Side-chain substitutions in an antibody against ribosomal protein uS10

The target was small ribosomal subunit protein uS10 from Rhodopirellula baltica: MSTGPSEVIRIRMEAYDHAVLDQSARDIVDTVKATASIVHGPIPLPTRIERYTVLSSPFVNKKARQQYEIRTHKRLVDIVQASAKTIEALNKLSLPAGVDIKIKASAR

The starting binder was an antibody Fv: VH: QVQLVQSGAEVKKPGASVKVSCKAFGYTFTAYNIHWVRQAPGQGLEWVGWILPGNGITNYAQKFQGRVTMTRDTSISTAYMELSRLRSDDTAVYYCARLDNGEDDSSPFDYWGQGTMVTVSS VL: DIQMTQSPSSVSASVGDRVTIACRASQSISKWLNWYQQRPGKAPQLLIYAASNLQSGVPSRFSGSGSGTDFTLTINSLQPEDFATYYCQQDRRPVVTFGGGTKLEIK

This is the structural model for those sequences.
């Protein structure tokens, strides 16, 4: 368990497909553990939901409304006491299409 | 007010080493990553590496691996970059920059030091 | 490492002109691109982060767009103080890379 300042490398992950996202998070955790670093997560973050209402007719009609939503699933992986091997692995990390990652080497 | 203040200009001969300091003011030093970026006269920006001030973990650009050492002293909120075996093509302005640690996922360099000119000539 | 290519390397324009600067990444960086302005003799200053967000204090004539591999910085009404060099920079991975820069000269 972490006791000091947030001296972490933080990987923020998102995708529309939560199954692909969770598998990618597991792959990252396995990769990092192979470099003997301590890993926290994957931690689910709140899903971003974007909702859109579109009128389907030029004439105003209460029943002509259509609603769409886009869900962006998010996961967080924190690496504590990262090694040089860990950083090298993260620089070369390859993930499937549709998974967006951001690697931030700082607190939080 | 956030400020990064760097050490003064240096003139060195080839083969020597230089150590540039970057003192942080106005924020929690260990909460933000420090990057070093250099710029040769008339040229673009070149990333040298970064240091995590809390634990001292570093990552260096491949070009500088084996010649650069980044350290810090958390008691005085100061980061250091030392470049050894200097050549004339190491002549550049060396900047330190803070990586933003905001609530969103972005990580731009939000504050930069004033720069330290290092001149390497025989 | 992710290569960043800027174009043009320089541009000459008049006050009031609209100027567009391009930045291309060698692989997708999603929206993780920043733009900096460097006036002669000064440190770089952040203009735009995460492709399209204006930093506080940056005039609204600056805008950024793009995602994936292709990004643009636009100055909609060039002012004399915009005479500077502009750099793009990716921050998706721990290794940071900059574009080669675009020097904006006022005729």
């Amino acid at each position: 368990m972490s006791t000091g300042p947030s001296e972490v490398i933080r990987i923020r992950m998102e995708a529309y497909d939560h199954a692909v996202l969770d598998q990618s998070a597991r792959d990252i955790v396995d990769t990092v553990k192979a470099t003997a670093s301590i890993v926290h997560g994957p931690i689910p973050l709140p899903t971003r939901i974007e909702r859109y209402t579109v009128l389907s007719s030029p004439f105003v009609n209460k029943k002509a409304r259509q609603q769409y939503e886009i869900r962006t699933h998010k996961r967080l992986v924190d690496i504590v006491q990262a090694s040089a091997k860990t950083i090298e692995a993260l620089n070369k990390l390859s993930l499937p299409a549709g998974v967006d990652i951001k690697i931030k080497a700082s607190a939080r | 007010q956030v400020q990064l203040v760097q050490s003064g200009a240096e003139v060195k001969k080839p083969g020597a080493s230089v150590k540039v300091s970057c003192k942080a003011f106005g924020y929690t030093f260990t909460a933000y990553n420090i990057h070093w970026v250099r710029q040769a006269p008339g040229q673009g920006l070149e990333w040298v590496g970064w240091i995590l001030p809390g634990n001292g973990i570093t990552n260096y650009a491949q070009k500088f691996q084996g010649r650069v050492t980044m350290t810090r002293d958390t008691s005085i909120s100061t980061a250091y970059m030392e470049l050894s075996r200097l050549r004339s093509d190491d002549t550049a302005v060396y900047y330190c920059a803070r990586l933003d640690n905001g609530e969103d996922d972005s990580s731009p360099f939000d504050y930069w030091g004033q720069g330290t000119m290092v001149t390497v000539s025989s | 490492d992710i290569q960043m290519t800027q174009s043009p390397s320089s541009v000459s324009a008049s006050v009031g002109d609209r100027v567009t600067i391009a930045c291309r990444a060698s692989q997708s960086i999603s929206k993780w691109l920043n733009w900096y302005q460097q006036r002669p003799g000064k440190a770089p200053q952040l203009l735009i982060y995460a492709a399209s967000n204006l930093q506080s204090g940056v005039p609204s004539r600056f805008s950024g767009s793009g995602s994936g591999t292709d990004f643009t910085l636009t100055i909609n009404s060039l002012q004399p103080e915009d005479f500077a060099t502009y750099y793009c920079q990716q921050d998706r991975r721990p290794v940071v890379t900059f574009g080669g820069g675009t020097k904006l000269e006022i005729k």

Heavy- and light-chain residues carry the prefixes H: and L:, and target residues have none. Numbering is sequential along each chain. All structures and binding effects were computed rather than measured.

The site centered on the target strand from D100 to S106, which carried two lysines, K102 and K104. Nearby lay E7, R12 and a helix bearing I87, L90 and N91, while A107 and R108 ended the chain. CDR-H3 met the strand and R12, and CDR-H2 and CDR-L3 each spanned strand and helix.

The first mutant, H:E103->Q, removed the charge from a CDR-H3 glutamate that grazed R12 and R108. The predicted outcome for engagement of the target was essentially no change. The glutamine only brushed R12, suggesting that this peripheral charge had contributed little, and the starting design was retained.

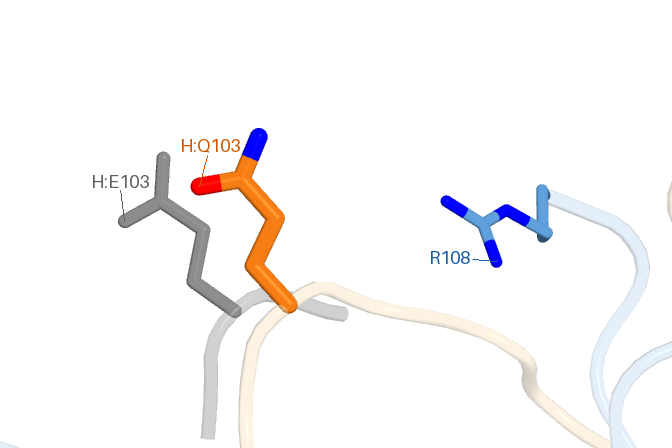
H:E103->Q is shown near R108, with the old side chain gray, the new one orange and target residues blue. The close-ups each come from a single predicted structure, whose polar contacts are dashed; only those that persist from model to model count as bonds in the text.

In H:N101->F/H:S107->D/L:R93->S, three hydrogen-bonding residues were replaced. H:N101 had bonded to S106, H:S107 to K102, and L:R93 to the backbone of L90, N91 and L93. In short, the combination pushed predicted binding far downward. No reliable pose emerged, so the loss of polar anchors was a plausible cause but could not be traced to one position.

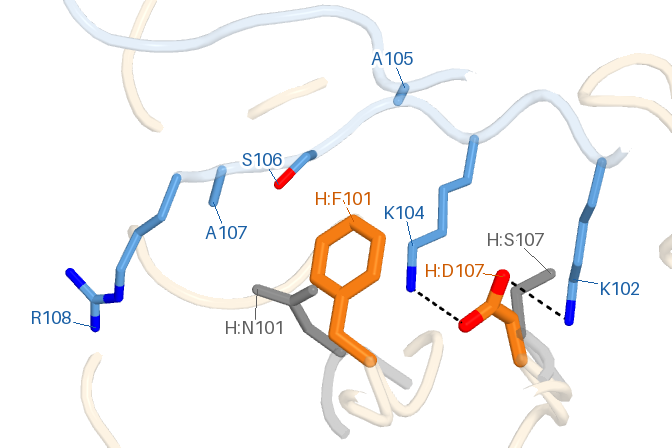
H:N101->F/H:S107->D is shown with K102 and K104 through R108.

H:A31->V enlarged a CDR-H1 alanine that scarcely reached A107. In the prediction, this mutant seemed to bind about as strongly as the best design so far. Valine lay against R108 and its backbone bonded to S106, but hydrogen bonds lost by the light chain may have offset these gains. Alanine stayed.

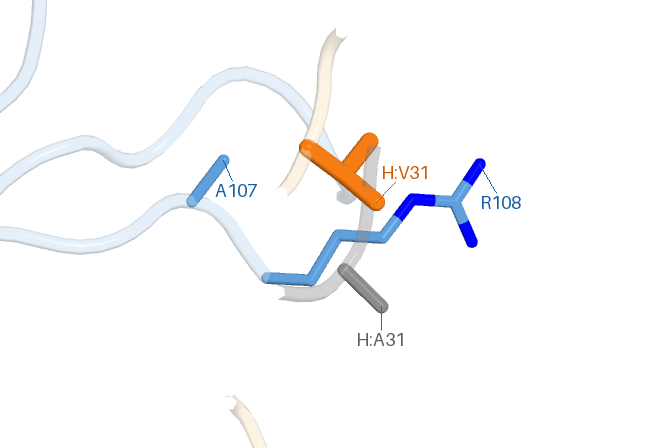
H:A31->V is shown beside A107 and R108.

H:N101->F/H:E103->D replaced the asparagine bonded to S106 and shortened the glutamate near R12 and R108. The model indicated that the pair greatly weakened the interface. Again the binder could not be placed with confidence. Suspicion fell on the phenylalanine common to both failures, which was bulky and lacked a hydrogen-bonding side chain, although it was not tested alone.

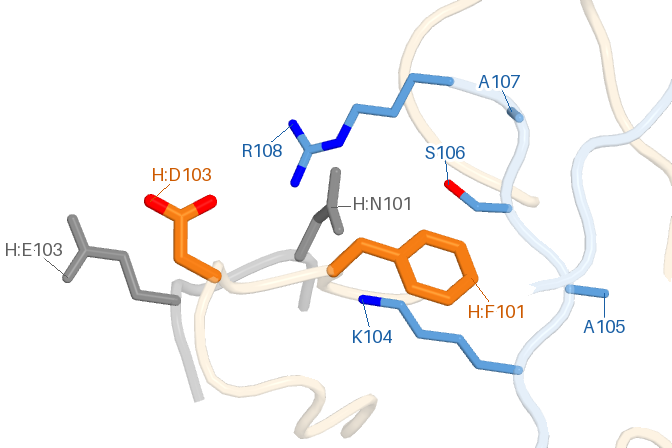
H:N101->F/H:E103->D is shown with K104 through R108.

H:N55->S/L:R92->W altered a CDR-H2 asparagine resting on E7 and a CDR-L3 arginine that formed a salt bridge with D100. Carrying both, the binder formed a modelled interaction that roughly matched that of the best design so far, and the pair was not kept. Serine hydrogen-bonded to E7 and touched M1 and T3. Tryptophan traded the salt bridge for packing along D100 to K102 while preserving the bonds to the backbone of I101 and I103, which perhaps mattered more than the charge.

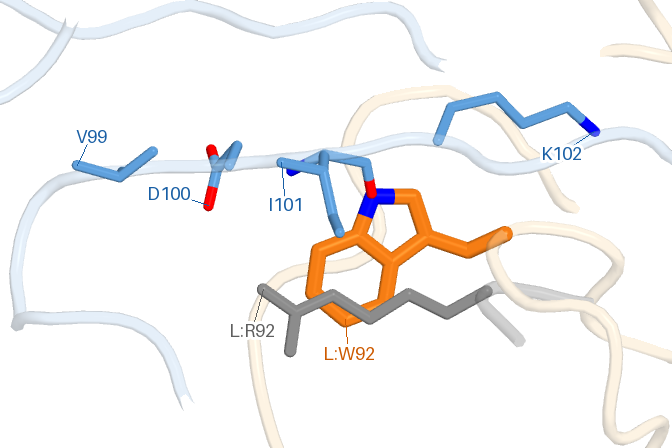
L:R92->W is shown with V99 through K102.

H:S107->D/L:W32->D placed acids at two positions contacting K102, the serine by a hydrogen bond and the tryptophan by packing. Our model estimated that binding hardly changed, and neither was adopted. H:D107 formed a salt bridge with K104, and L:D32 another with K102. Their benefit may have been cancelled by hydrogen bonds lost elsewhere and the cost of stripping water from charged groups.

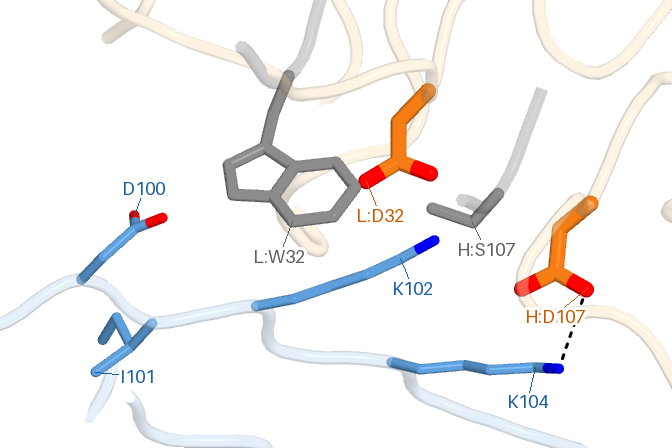
H:S107->D/L:W32->D is shown with D100, I101, K102 and K104.

H:W50->M/H:L52->F/H:G54->R remodelled CDR-H2, where tryptophan had touched I87 and A105, leucine had touched A105, and glycine had skimmed E7. The predicted outcome for target engagement was a large loss. Without a dependable pose the cause remained uncertain, though the loop may no longer have fitted around the small A105.

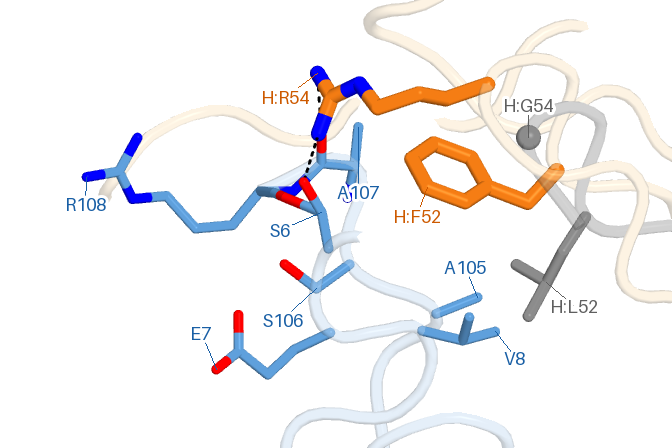
H:L52->F/H:G54->R is shown with S6 through V8 and A105 through R108.

H:A31->Y put an aromatic ring in place of the alanine at the edge of A107. Overall, it moved predicted binding upward, and this mutant became the best design so far. Tyrosine packed against P5, probably because its long, flat side chain could reach a proline ring that alanine and valine could not.

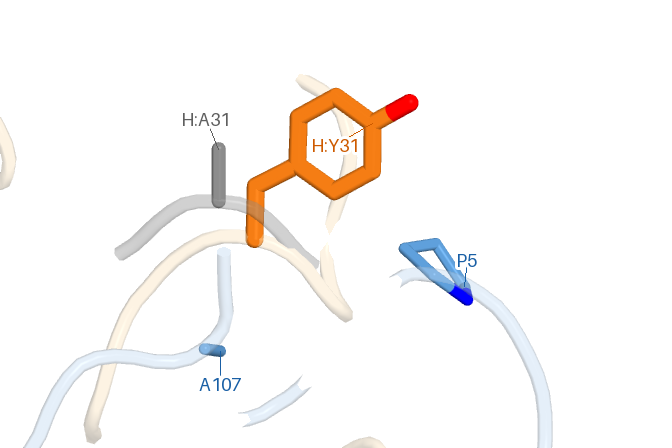
H:A31->Y is shown with P5 and A107.

H:Y31->S/H:Y32->D/L:P94->N replaced that tyrosine on P5, its neighbor near A107, and a CDR-L3 proline lying against N91 and I103. The modelled mutant appeared to bind far less strongly than the best design so far. The pose shifted, and both new heavy-chain residues made only glancing contact. L:N94 bonded to N91 and still touched I103. Reduced nonpolar packing was a possible cause, but the three effects could not be separated.

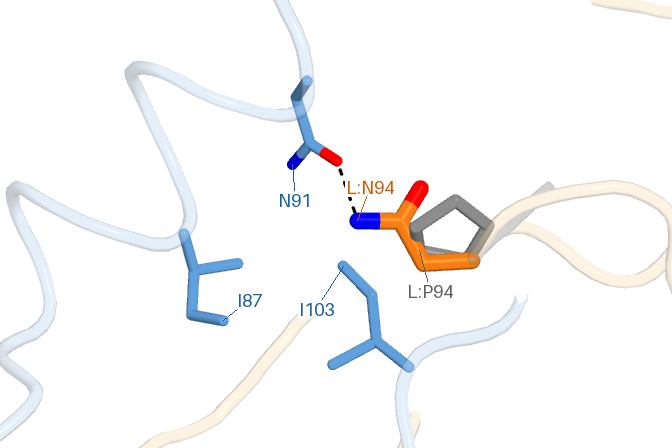
L:P94->N is shown with I87, N91 and I103, with the old binder overlaid on the new pose.

H:N101->D gave a negative charge to the residue bonded to S106. According to the model, the interface remained about as strong, so asparagine was retained. Aspartate formed salt bridges with K104 and R108, while other CDR-H3 contacts with K104 disappeared. The position apparently accepted either small polar residue, with one set of bonds replacing another.

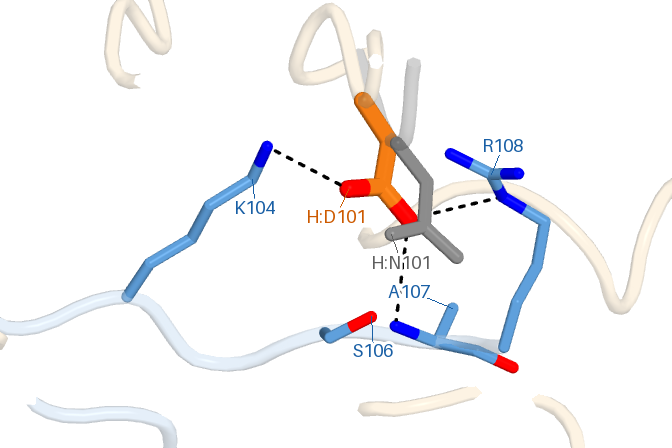
H:N101->D is shown with K104, S106, A107 and R108.

L:V95->K replaced a valine that leaned on N91 and bonded to it through its backbone. With lysine there, the binder's predicted interaction was on a par with that of the best design so far. Both contacts survived, suggesting that they depended little on the side chain's identity. Valine remained.

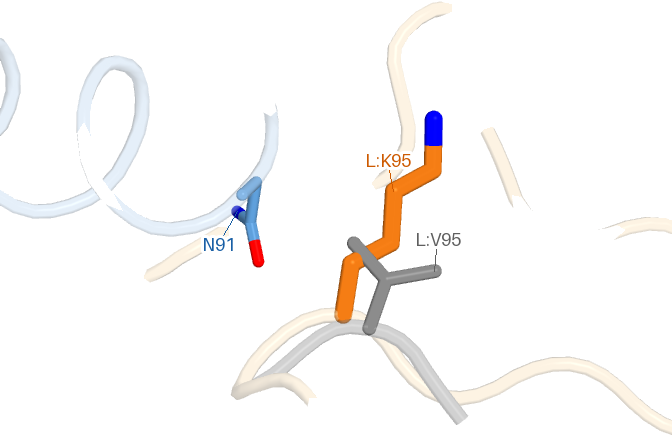
L:V95->K is shown beside N91.

H:Y31->A/H:N55->L/H:D105->Y removed the ring on P5, an amide now hydrogen-bonded to E7, and the acid paired with R12. Our model estimated that binding was sharply diminished, and it gave no trustworthy pose. Losing three separate attachments together may have been too costly.

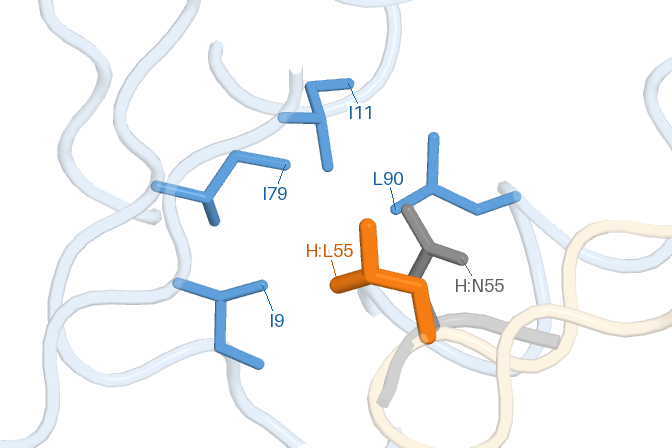
H:N55->L is shown with I9, I11, I79 and L90, with the old binder overlaid on the new pose.

H:Y31->S changed only the tyrosine that rested on P5. The computed outcome for engagement of the target was a loss. Serine merely brushed A107 and R108, supporting the inference that this position needed a large side chain to pack usefully. The decline was smaller than when H:Y32->D/L:P94->N had accompanied it.

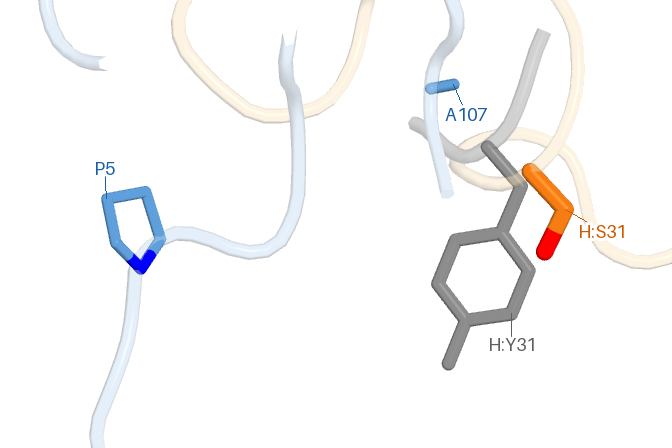
H:Y31->S is shown with P5 and A107.

H:S106->D/L:P94->L replaced a serine whose backbone bonded to K104 and the proline against N91 and I103. In essence, the pair pushed predicted binding upward, and both substitutions were carried forward. The aspartate had no stable target contact, whereas leucine nestled against I87, L90 and I103. Better filling of this hydrophobic patch between helix and strand was a likely reason. However, H:D100 also gained a salt bridge with K104, and neither substitution was tested alone.

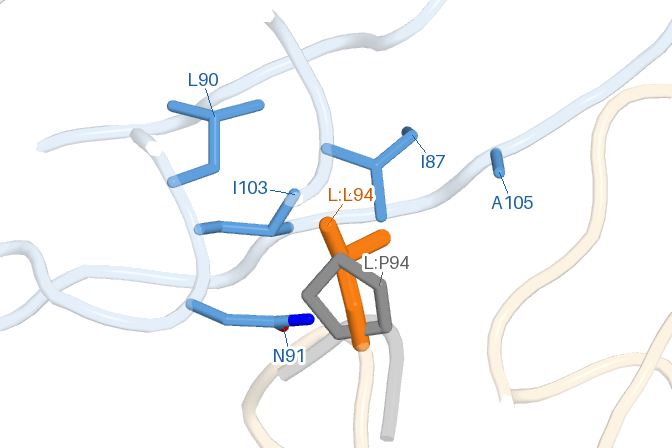
L:P94->L is shown with I87, L90, N91, I103 and A105.

H:N55->S/H:D100->A/H:G102->P changed the asparagine at E7, the aspartate paired with K104, and a glycine with no consistent contact. This mutant appeared, by computation, to bind far more strongly than the best design so far, and took its place. Serine bonded to E7 through both side chain and backbone and touched T3. The alanine backbone bonded to K104, while proline packed against R108 and its backbone bonded to S106. Proline may have stiffened CDR-H3 in a shape suited to the strand. The serine had brought no gain alongside L:R92->W, which hinted at a role for the CDR-H3 pair without isolating it.

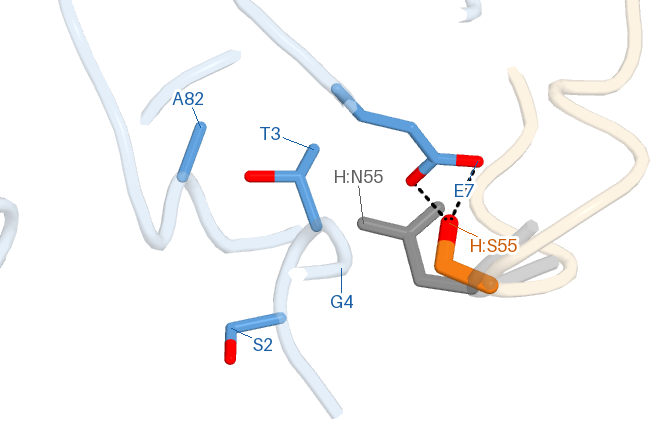
H:N55->S is shown with S2, T3, G4, E7 and A82.

H:N33->W replaced a CDR-H1 asparagine that hydrogen-bonded to the backbone of A105 and A107. The model indicated a much weaker interface, and the substitution was rejected. Tryptophan lay against K104 and A105 without making those bonds, and H:W50 and H:L52 lost contact with A105. The bulky ring probably crowded its neighbors away.

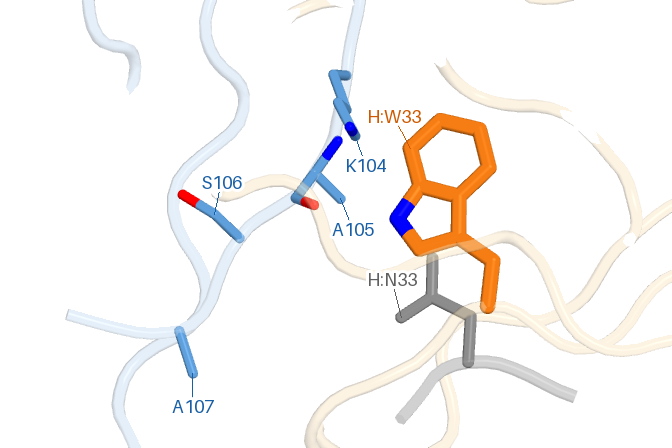
H:N33->W is shown with K104 through A107.

The best design overall carried H:A31->Y/H:N55->S/H:D100->A/H:G102->P/H:S106->D/L:P94->L and was predicted to bind far better than the start: VH: QVQLVQSGAEVKKPGASVKVSCKAFGYTFTYYNIHWVRQAPGQGLEWVGWILPGSGITNYAQKFQGRVTMTRDTSISTAYMELSRLRSDDTAVYYCARLANPEDDDSPFDYWGQGTMVTVSS VL: DIQMTQSPSSVSASVGDRVTIACRASQSISKWLNWYQQRPGKAPQLLIYAASNLQSGVPSRFSGSGSGTDFTLTINSLQPEDFATYYCQQDRRLVVTFGGGTKLEIK

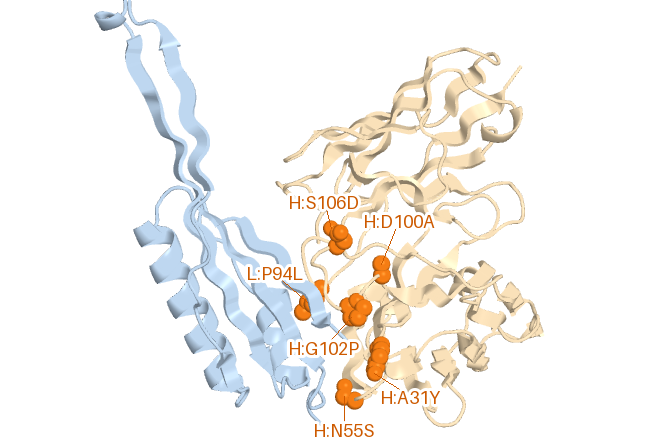
The final complex is shown with the target pale blue, the binder pale orange and the substituted side chains as orange spheres.

For this target, the predictions favored a binder that followed the strand with backbone hydrogen bonds from CDR-H3 and L:R92 and added packing around it. They preferred a large aromatic residue at H:31, where tyrosine finally rested on R108, and a small hydrogen-bonding one at H:33. As parts of combinations, they favored leucine at L:94 against I87, L90 and I103, together with aspartate at H:106, and serine at H:55 against E7, together with alanine at H:100 and proline at H:102. The best design also kept H:W50 and H:L52 around A105, a small polar residue at H:101, and the acidic H:D105 opposite R12.

The predictions disfavored tryptophan at H:33, serine at H:31, and combinations that placed phenylalanine at H:101, rebuilt the CDR-H2 packing or removed several anchors at once. Acids that added salt bridges to K102, K104 or R108 brought no clear predicted gain, so close fit and backbone pairing appeared to count for more than extra charge.